Side-chain swaps in a nanobody against ribosome hibernation promoting factor

A protein surface where a strand runs beside a helix poses a mixed chemical problem: backbone groups, nonpolar side chains and charges lie close together, and a binder must compensate for the water it strips from the polar ones. Here the surface belongs to ribosome hibernation promoting factor from Burkholderiales, and the binder is a 126-residue nanobody. All structures and binding effects are computed, not measured.

Target sequence: MNLKISGHHLELTPSLREFVVNKLERVLRHFDQLIGAEVILSVDKTKEKTGRQIASITVYLKGKEIFVEKCDENMYAAIDKLIDMLDRKVMQYKDKVQDHGREALKHQQPPEAEPLQ

Starting nanobody: EVQLQASGGGLVQAGGSLRLSCAASGRTFSNYIMAWFRQAPGKEREFVTAISSTGGHTSYTDSVKGRFTISRDNAKNTVYLEMNSLKPEDTAVYYCATDEDVIVRRGAEESDFEYWGQGTQVTVSS

The predicted pose of the binder on its target:
């Protein structure tokens, strides 16, 4: 799988890179039709302390591209938040594959069109 | 739980404009992406546009770029869709939808969104 990791305004140490690779490869392999992913780890000192460590990912799937960004005061915690969100999306997409012939009653037709004012 | 109410639809001449609103009620909306979908008669519901929880990231389907603008007012828990230069092909029921703050930059689908509002009819006459 094509996983690219970059650091912006921080040193991307071998142990930080290994943490990211190990955590993300476990999650990303569950996406059907995964093409690759690009992770950016950054520090923005203009933000509050609790939001200065930023982890973002772009996930490239066949016909789909998703983006997630999470912040924390601790980079490992920001990455963990990112993983949690990706886990949720994996579950959502697996449910979609299993239930593609079934439409959820998540929407209703309006009784009438609203008039122009 | 989140409830969504879309409004602002109606009948308009080609080249005209409409502004749709989607008001959310329930818990805080600050962590949710908002989107508009539309469904023409006999067709599948299709993605139109989405906006991130802060408004910092937007996406649009190609057929509406430059004509439609999504915006949000988090103080009012409301999302807006400004539709300009309307075409008969824009005729559809427009639905608002929401999900956790993950931006689908390309290939957004109905199944990417967990909560849906009732639709509002937009009819564009030639």
């Amino acid at each position: 799988m094509n996983l690219k990791i970059s650091g912006h305004h921080l040193e991307l140490t071998p142990s930080l890179r290994e943490f990211v690779v190990n955590k993300l490869e476990r999650v990303l392999r569950h996406f059907d039709q995964l093409i690759g992913a690009e992770v950016i780890l950054s520090v923005d000192k203009t933000k509050e302390k609790t939001g200065r460590q930023i982890a973002s990912i772009t996930v490239y799937l066949k016909g789909k591209e998703i983006f997630v960004e999470k912040c924390d005061e601790n980079m490992y915690a920001a990455i963990d938040k990112l993983i949690d969100m990706l886990d949720r999306k994996v579950m959502q997409y697996k449910d979609k594959v299993q239930d593609h012939g079934r439409e959820a009653l998540k929407h209703q037709q309006p009784p009438e069109a609203e008039p122009l004012q | 739980e989140v409830q969504l109410q879309a409004s602002g639809g109606g009948l308009v001449q080609a080249g005209g404009s409409l502004r749709l609103s989607c008001a959310a009620s329930g818990r805080t909306f600050s962590n949710y992406i908002m989107a508009w979908f539309r469904q023409a008669p006999g067709k599948e519901r299709e993605f139109v546009t989405a906006i991130s929880s802060t408004g910092g990231h937007t996406s649009y389907t190609d057929s509406v770029k430059g004509r439609f603008t999504i915006s949000r007012d988090n103080a009012k828990n409301t999302v807006y869709l400004e539709m300009n230069s309307l075409k008969p092909e824009d005729t559809a029921v427009y639905y608002c939808a929401t999900d956790e703050d993950v931006i689908v930059r390309r290939g957004a689908e109905e199944s990417d969104f967990e909560y849906w509002g009732q639709g509002t009819q937009v009819t564009v006459s030639s």

Numbering is sequential along each chain and follows no antibody scheme. Each step applies one or more swaps to the incumbent, the best nanobody so far.

Step 1 introduces V104A and E114D in CDR3, and the predicted verdict for binding is impairment. V104 rests against target K64 and I66, while E114 only grazes target K106. The variant cannot be placed reliably. Alanine plausibly gives up nonpolar contact, although the two swaps are not separated.

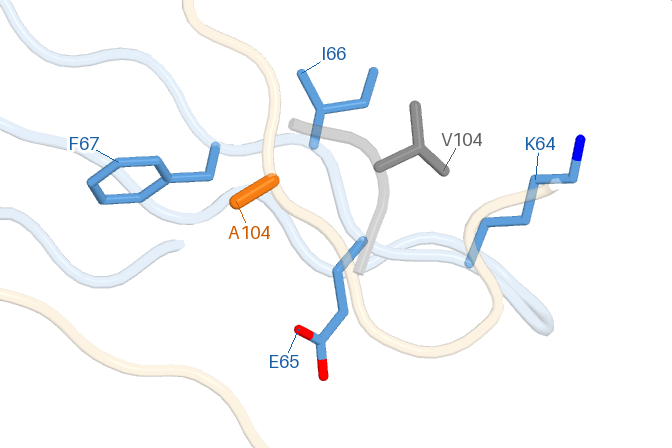
V104A near target K64, E65, I66 and F67, with the old side chain gray, the new one orange and target residues blue. Here and below, any dashes link polar atoms that lie close in one sampled model; some don't hold up in repeat predictions, and the text doesn't count them.

Step 2 examines F113E in CDR3, and the computed result is a loss relative to the incumbent. F113 merely brushes target K106, so direct contacts do not explain why the variant lacks a dependable pose. The aromatic ring may help support the loop itself.

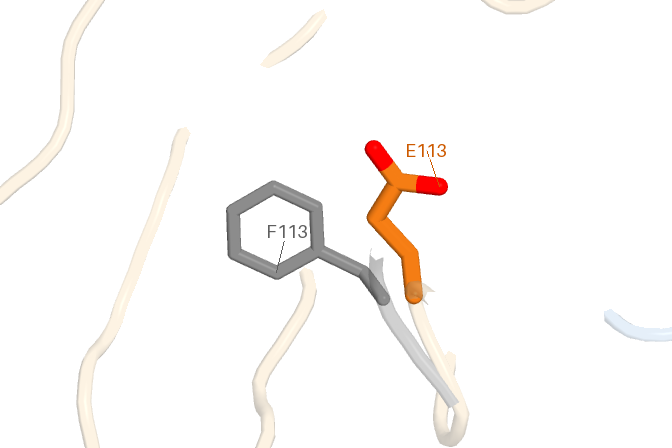
F113E laid onto the earlier pose, with no target residue close enough to draw.

In step 3, the predicted effect of H57N in CDR2 with R106S in CDR3 is reduced binding. H57 lies against target F67, and R106 forms a backbone hydrogen bond with target E65. No clear binding mode remains. Losing the histidine ring could matter, but neither swap is tested alone.

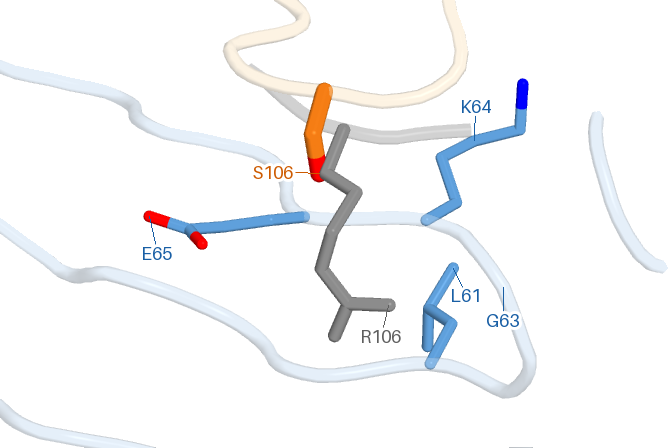
R106S near target L61, G63, K64 and E65.

In step 4, the CDR3 variant with S111D and D112E roughly keeps its predicted affinity. Position 111 exchanges a hydrogen bond and packing with target K96 for a salt bridge. Position 112 retains its bridge to target K64 and adds one to K96, but loses its hydrogen bond to target Y93. The pose shifts, and binder E109 releases K64. These trades appear to cancel, and the incumbent stays.

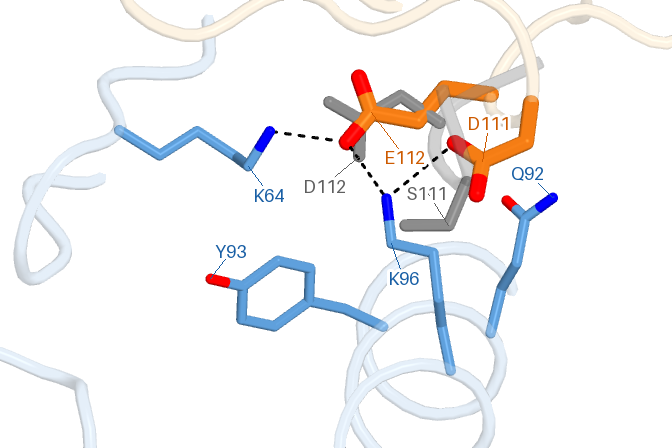
D112E and S111D near target K64, Q92, Y93 and K96.

With N31D in CDR1, step 5, modelled binding strength seems level with the incumbent. N31 has no persistent target contact, which fits a neutral result, though the variant's placement is uncertain. The swap is not kept.

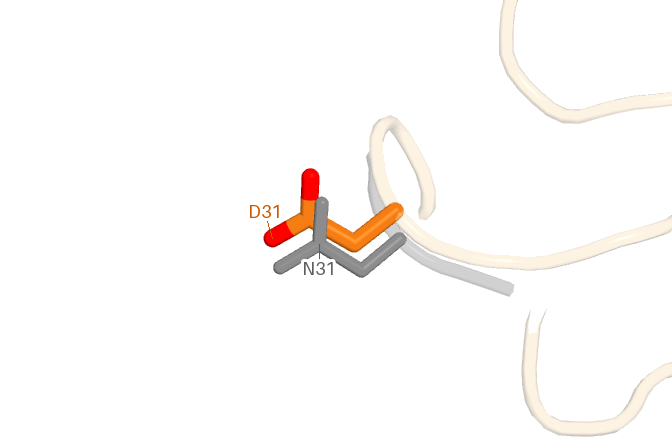
N31D, with no target residue close enough to draw.

Step 6, V104E in CDR3, is predicted to be a setback. Valine's packing against target K64 and I66 gives way to an uncertain pose. Glutamate might be expected to pair with the lysine, but this result and step 1 both suggest that the spot needs nonpolar bulk.

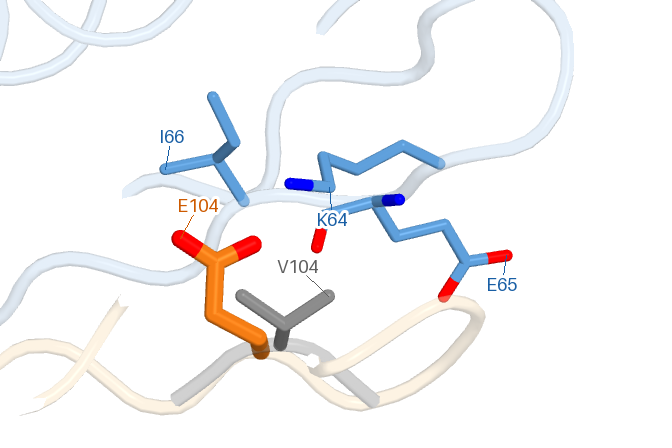
V104E near target K64, E65 and I66.

When step 7 introduces H57V in CDR2 with E110T and D112N in CDR3, computed binding is impaired. Beforehand, H57 touches target F67, E110 has no lasting partner, and D112 bonds to target K64 and Y93. The new contacts cannot be assigned. Asparagine cannot form aspartate's salt bridge, which is one possible cause among several.

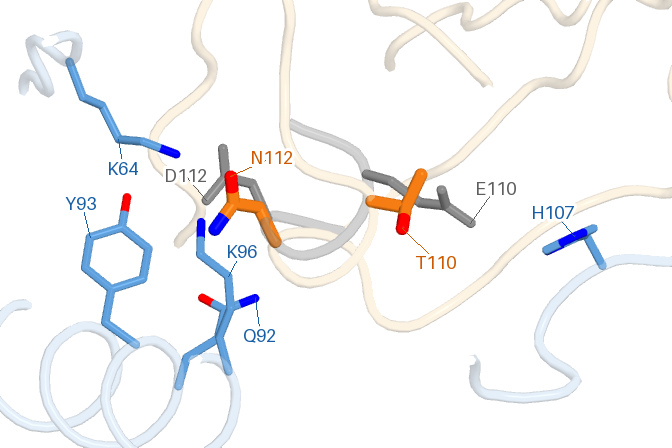
D112N and E110T laid onto the earlier pose, near target K64, Q92, Y93, K96 and H107.

Step 8 tests V102L with D112S in CDR3, and the result is a predicted loss. V102 nestles among target I66, V68, M85 and K89, between strand and helix. Leucine may crowd that space, and serine removes the charge that pairs with target K64. Either could account for the variant's poorly defined pose.

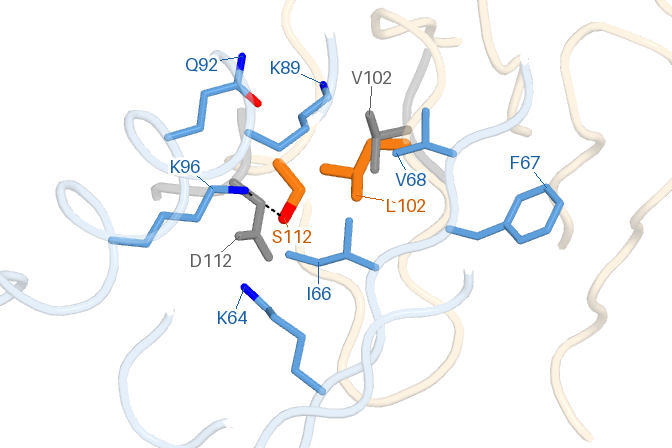
V102L and D112S near target K64, I66, F67, V68, K89, Q92 and K96.

In step 9, the computed effect of I33T in CDR1 with R106S and F113Y in CDR3 is an improvement. Position 33 has no stable target contact before or after, position 113 loses its glancing contact with target K106, and S106 preserves the backbone bond to target E65. In the shifted pose, binder D112 gains a backbone hydrogen bond to target K89. The benefit may be indirect and cannot be credited to one swap. All three enter the incumbent.

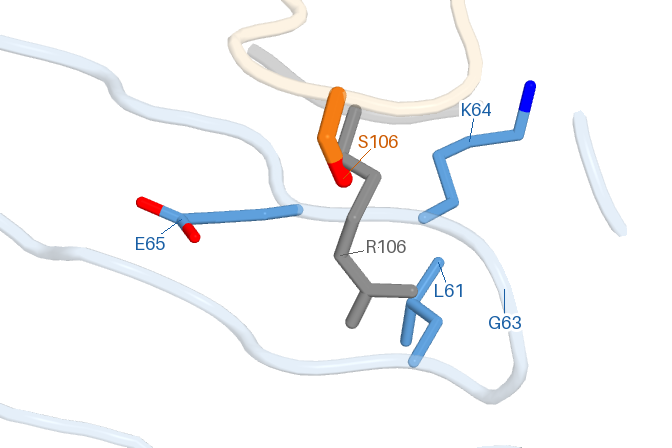
R106S beside target L61, G63, K64 and E65.

In step 10, the CDR3 variant with R105E, S106M and S111A loses much of its predicted affinity. R105 lies along target E65 and F67 and forms a salt bridge with E65, S106 bonds to the E65 backbone, and S111 hydrogen-bonds to target K96. No reliable pose survives. Repulsion between binder E105 and target E65 is a plausible contributor.

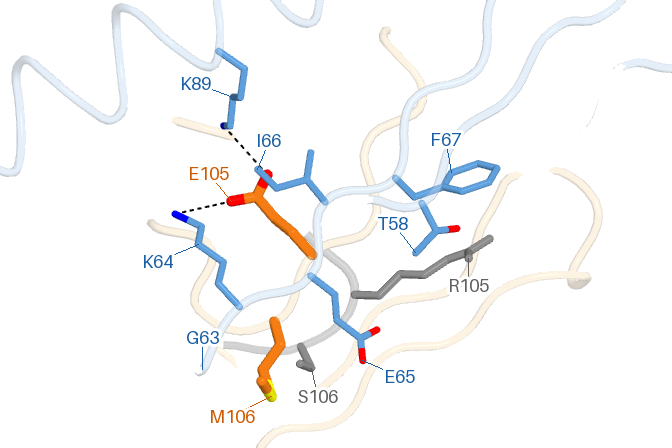
R105E and S106M near target T58, G63, K64, E65, I66, F67 and K89.

For G107W in CDR3, step 11, modelled binding seems far weaker than for the incumbent. G107 makes a backbone hydrogen bond to target K64, whereas the variant has no settled placement. An indole ring may simply not fit at so close an approach.

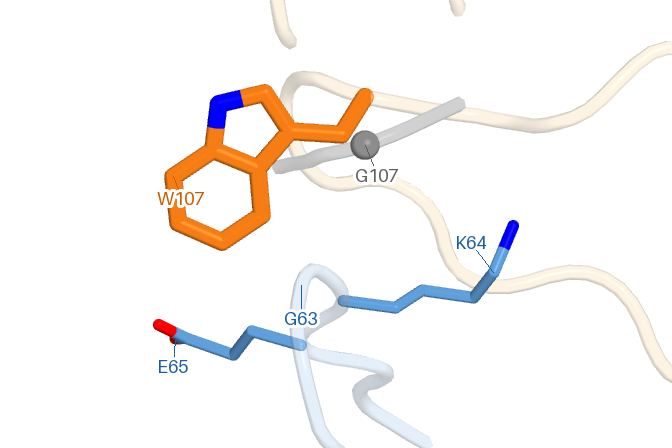
G107W laid onto the earlier pose, near target G63, K64 and E65.

Step 12, G107E at the same position, is predicted to be a large setback. The pose is again undefined, despite a charge that could complement target K64. Since two dissimilar side chains both fare badly, the loop probably depends on glycine's small size or backbone freedom.

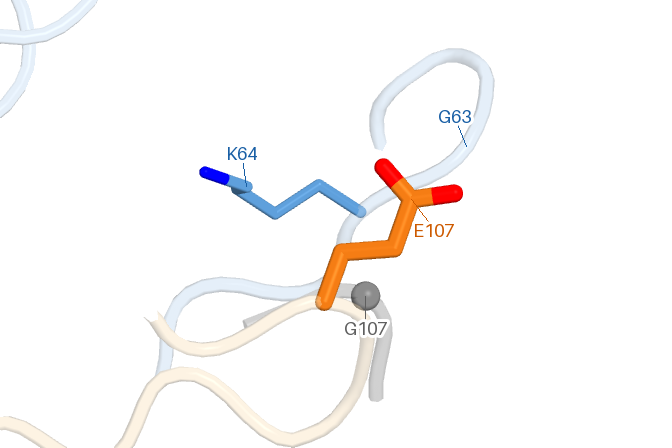
G107E near target G63 and K64.

Step 13 introduces D101E and R105I in CDR3, and the computed verdict is weaker binding. Where D101 only skims the target, E101 packs and forms a salt bridge with target K70. I105 keeps the backbone bond to target E65 and contact with F67, but loses the salt bridge and packing with E65. Binder E100 also leaves target M85, and binder D112 loses its bond to target K89. The new ion pair apparently does not repay these losses.

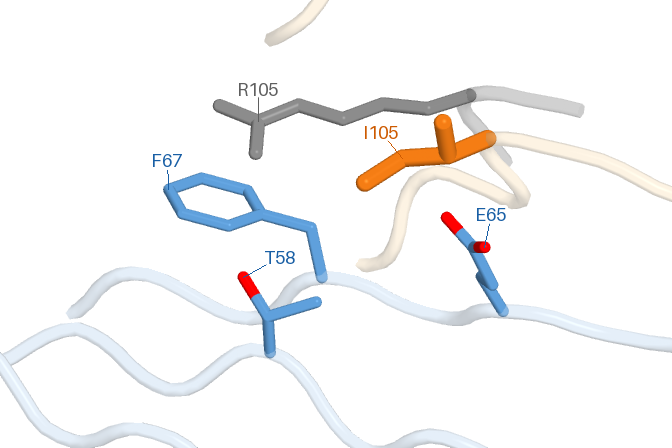
R105I near target T58, E65 and F67.

Step 14 examines E114N in CDR3, and the prediction is parity with the incumbent. Glutamate has no consistent partner and asparagine only just reaches target Q92, so the position seems peripheral. The incumbent is unchanged.

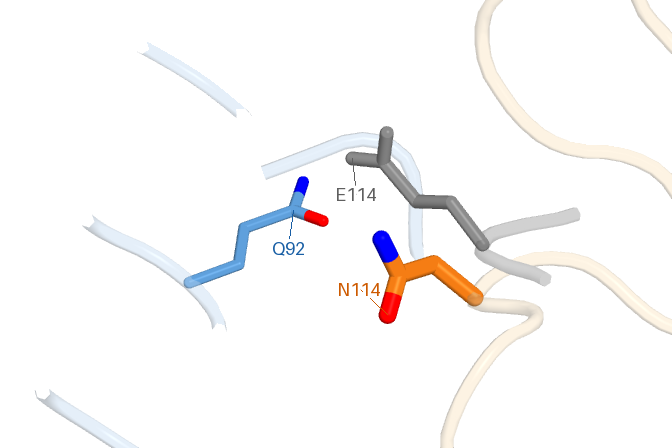
E114N near target Q92.

In step 15, the predicted effect of S106R with E109D in CDR3 is improved binding. The restored arginine keeps the backbone bond to target E65. E109 bridges target K64 and K96, while the shorter D109 pairs with K64 alone. As the pose moves, binder R105 loses its salt bridge to E65 and binder S111 its hydrogen bond to K96. These contacts do not explain the gain. Both swaps are carried forward.

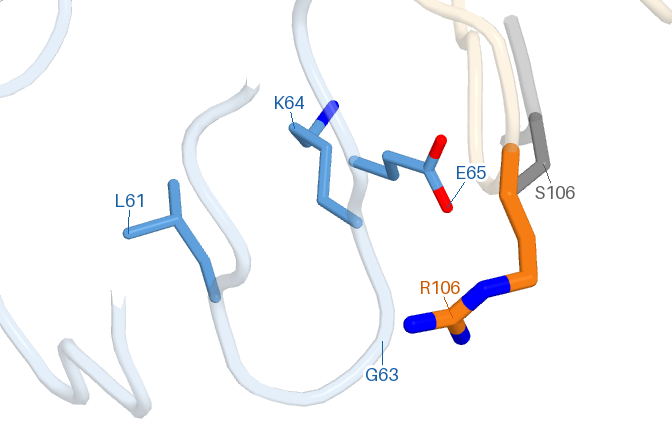
S106R near target L61, G63, K64 and E65.

In step 16, the D109Y variant in CDR3 suffers a large drop in predicted affinity. The salt bridge to target K64 becomes a faint touch, and the pose shifts. Binder R105 regains its bridge to target E65, evidently without compensating, which suggests that an acid facing K64 matters more.

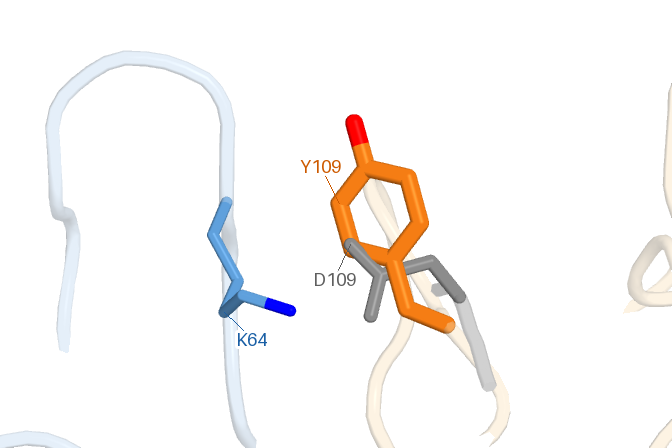
D109Y near target K64.

With E100D in CDR3, step 17, computed binding strength seems higher than for the incumbent. Both acids contact target M85 and form a salt bridge with target R88. The pose adjusts, and the shorter, less flexible aspartate may hold the same partners at lower cost, though the contacts alone show no advantage. D100 joins the incumbent.

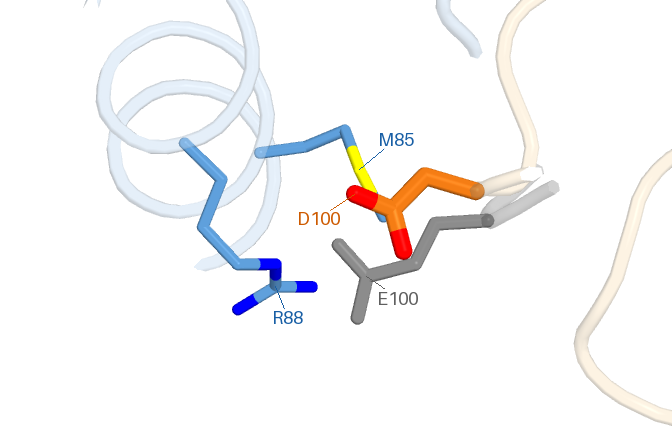
E100D near target M85 and R88.

Step 18, R106N in CDR3, is a predicted setback. The backbone bond to target E65 persists, but the pose shifts, separating binder V102 from target I66 and breaking the bond from binder G107 to target K64. This side chain may influence how the loop sits, although step 9 shows that serine can be accommodated.

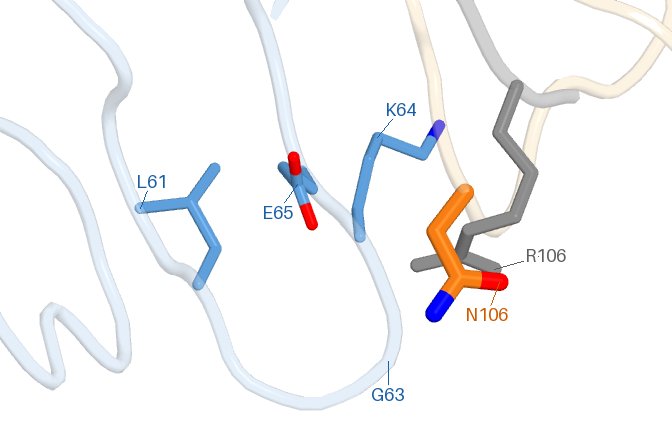
R106N near target L61, G63, K64 and E65.

The best design overall is the incumbent from step 17, carrying I33T, E100D, E109D and F113Y. Its predicted binding is far better than that of the start, with moderate confidence in the modelled interface.

Final nanobody: EVQLQASGGGLVQAGGSLRLSCAASGRTFSNYTMAWFRQAPGKEREFVTAISSTGGHTSYTDSVKGRFTISRDNAKNTVYLEMNSLKPEDTAVYYCATDDDVIVRRGADESDYEYWGQGTQVTVSS

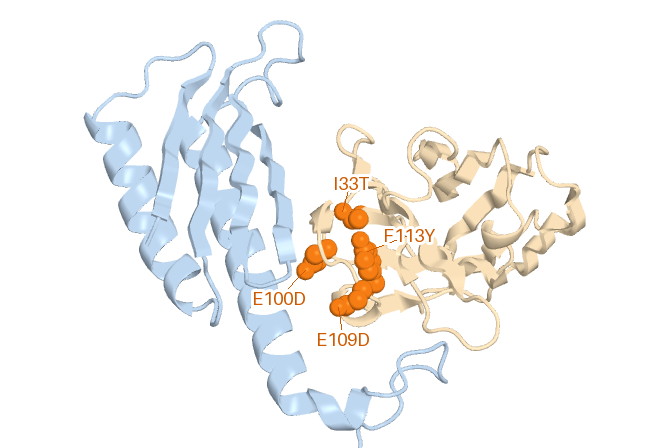
The final complex, with the target pale blue, the binder pale orange and side chains that differ from the start as orange spheres.

The predictions favor a CDR3 that pairs its backbone with the target strand, through binder I103 to target F67 and binder R105 and R106 to target E65, followed by glycine at 107. Compact nonpolar valines at binder 102 and 104 cover the patch around target I66, and H57 from CDR2 meets target F67 and E69. Short acids face the basic residues: binder D99 with target K89, D100 with target R88, and D109 and D112 with target K64. The best design also keeps an aromatic residue at binder 113, while positions 31 and 114 appear tolerant. The predictions disfavor bulky or charged replacements for binder G107, glutamate at 104 or 113, tyrosine at 109 and asparagine at 106. Less certainly, because the swaps come in combination, they disfavor replacing H57 or R105, enlarging V102 and neutralizing D112.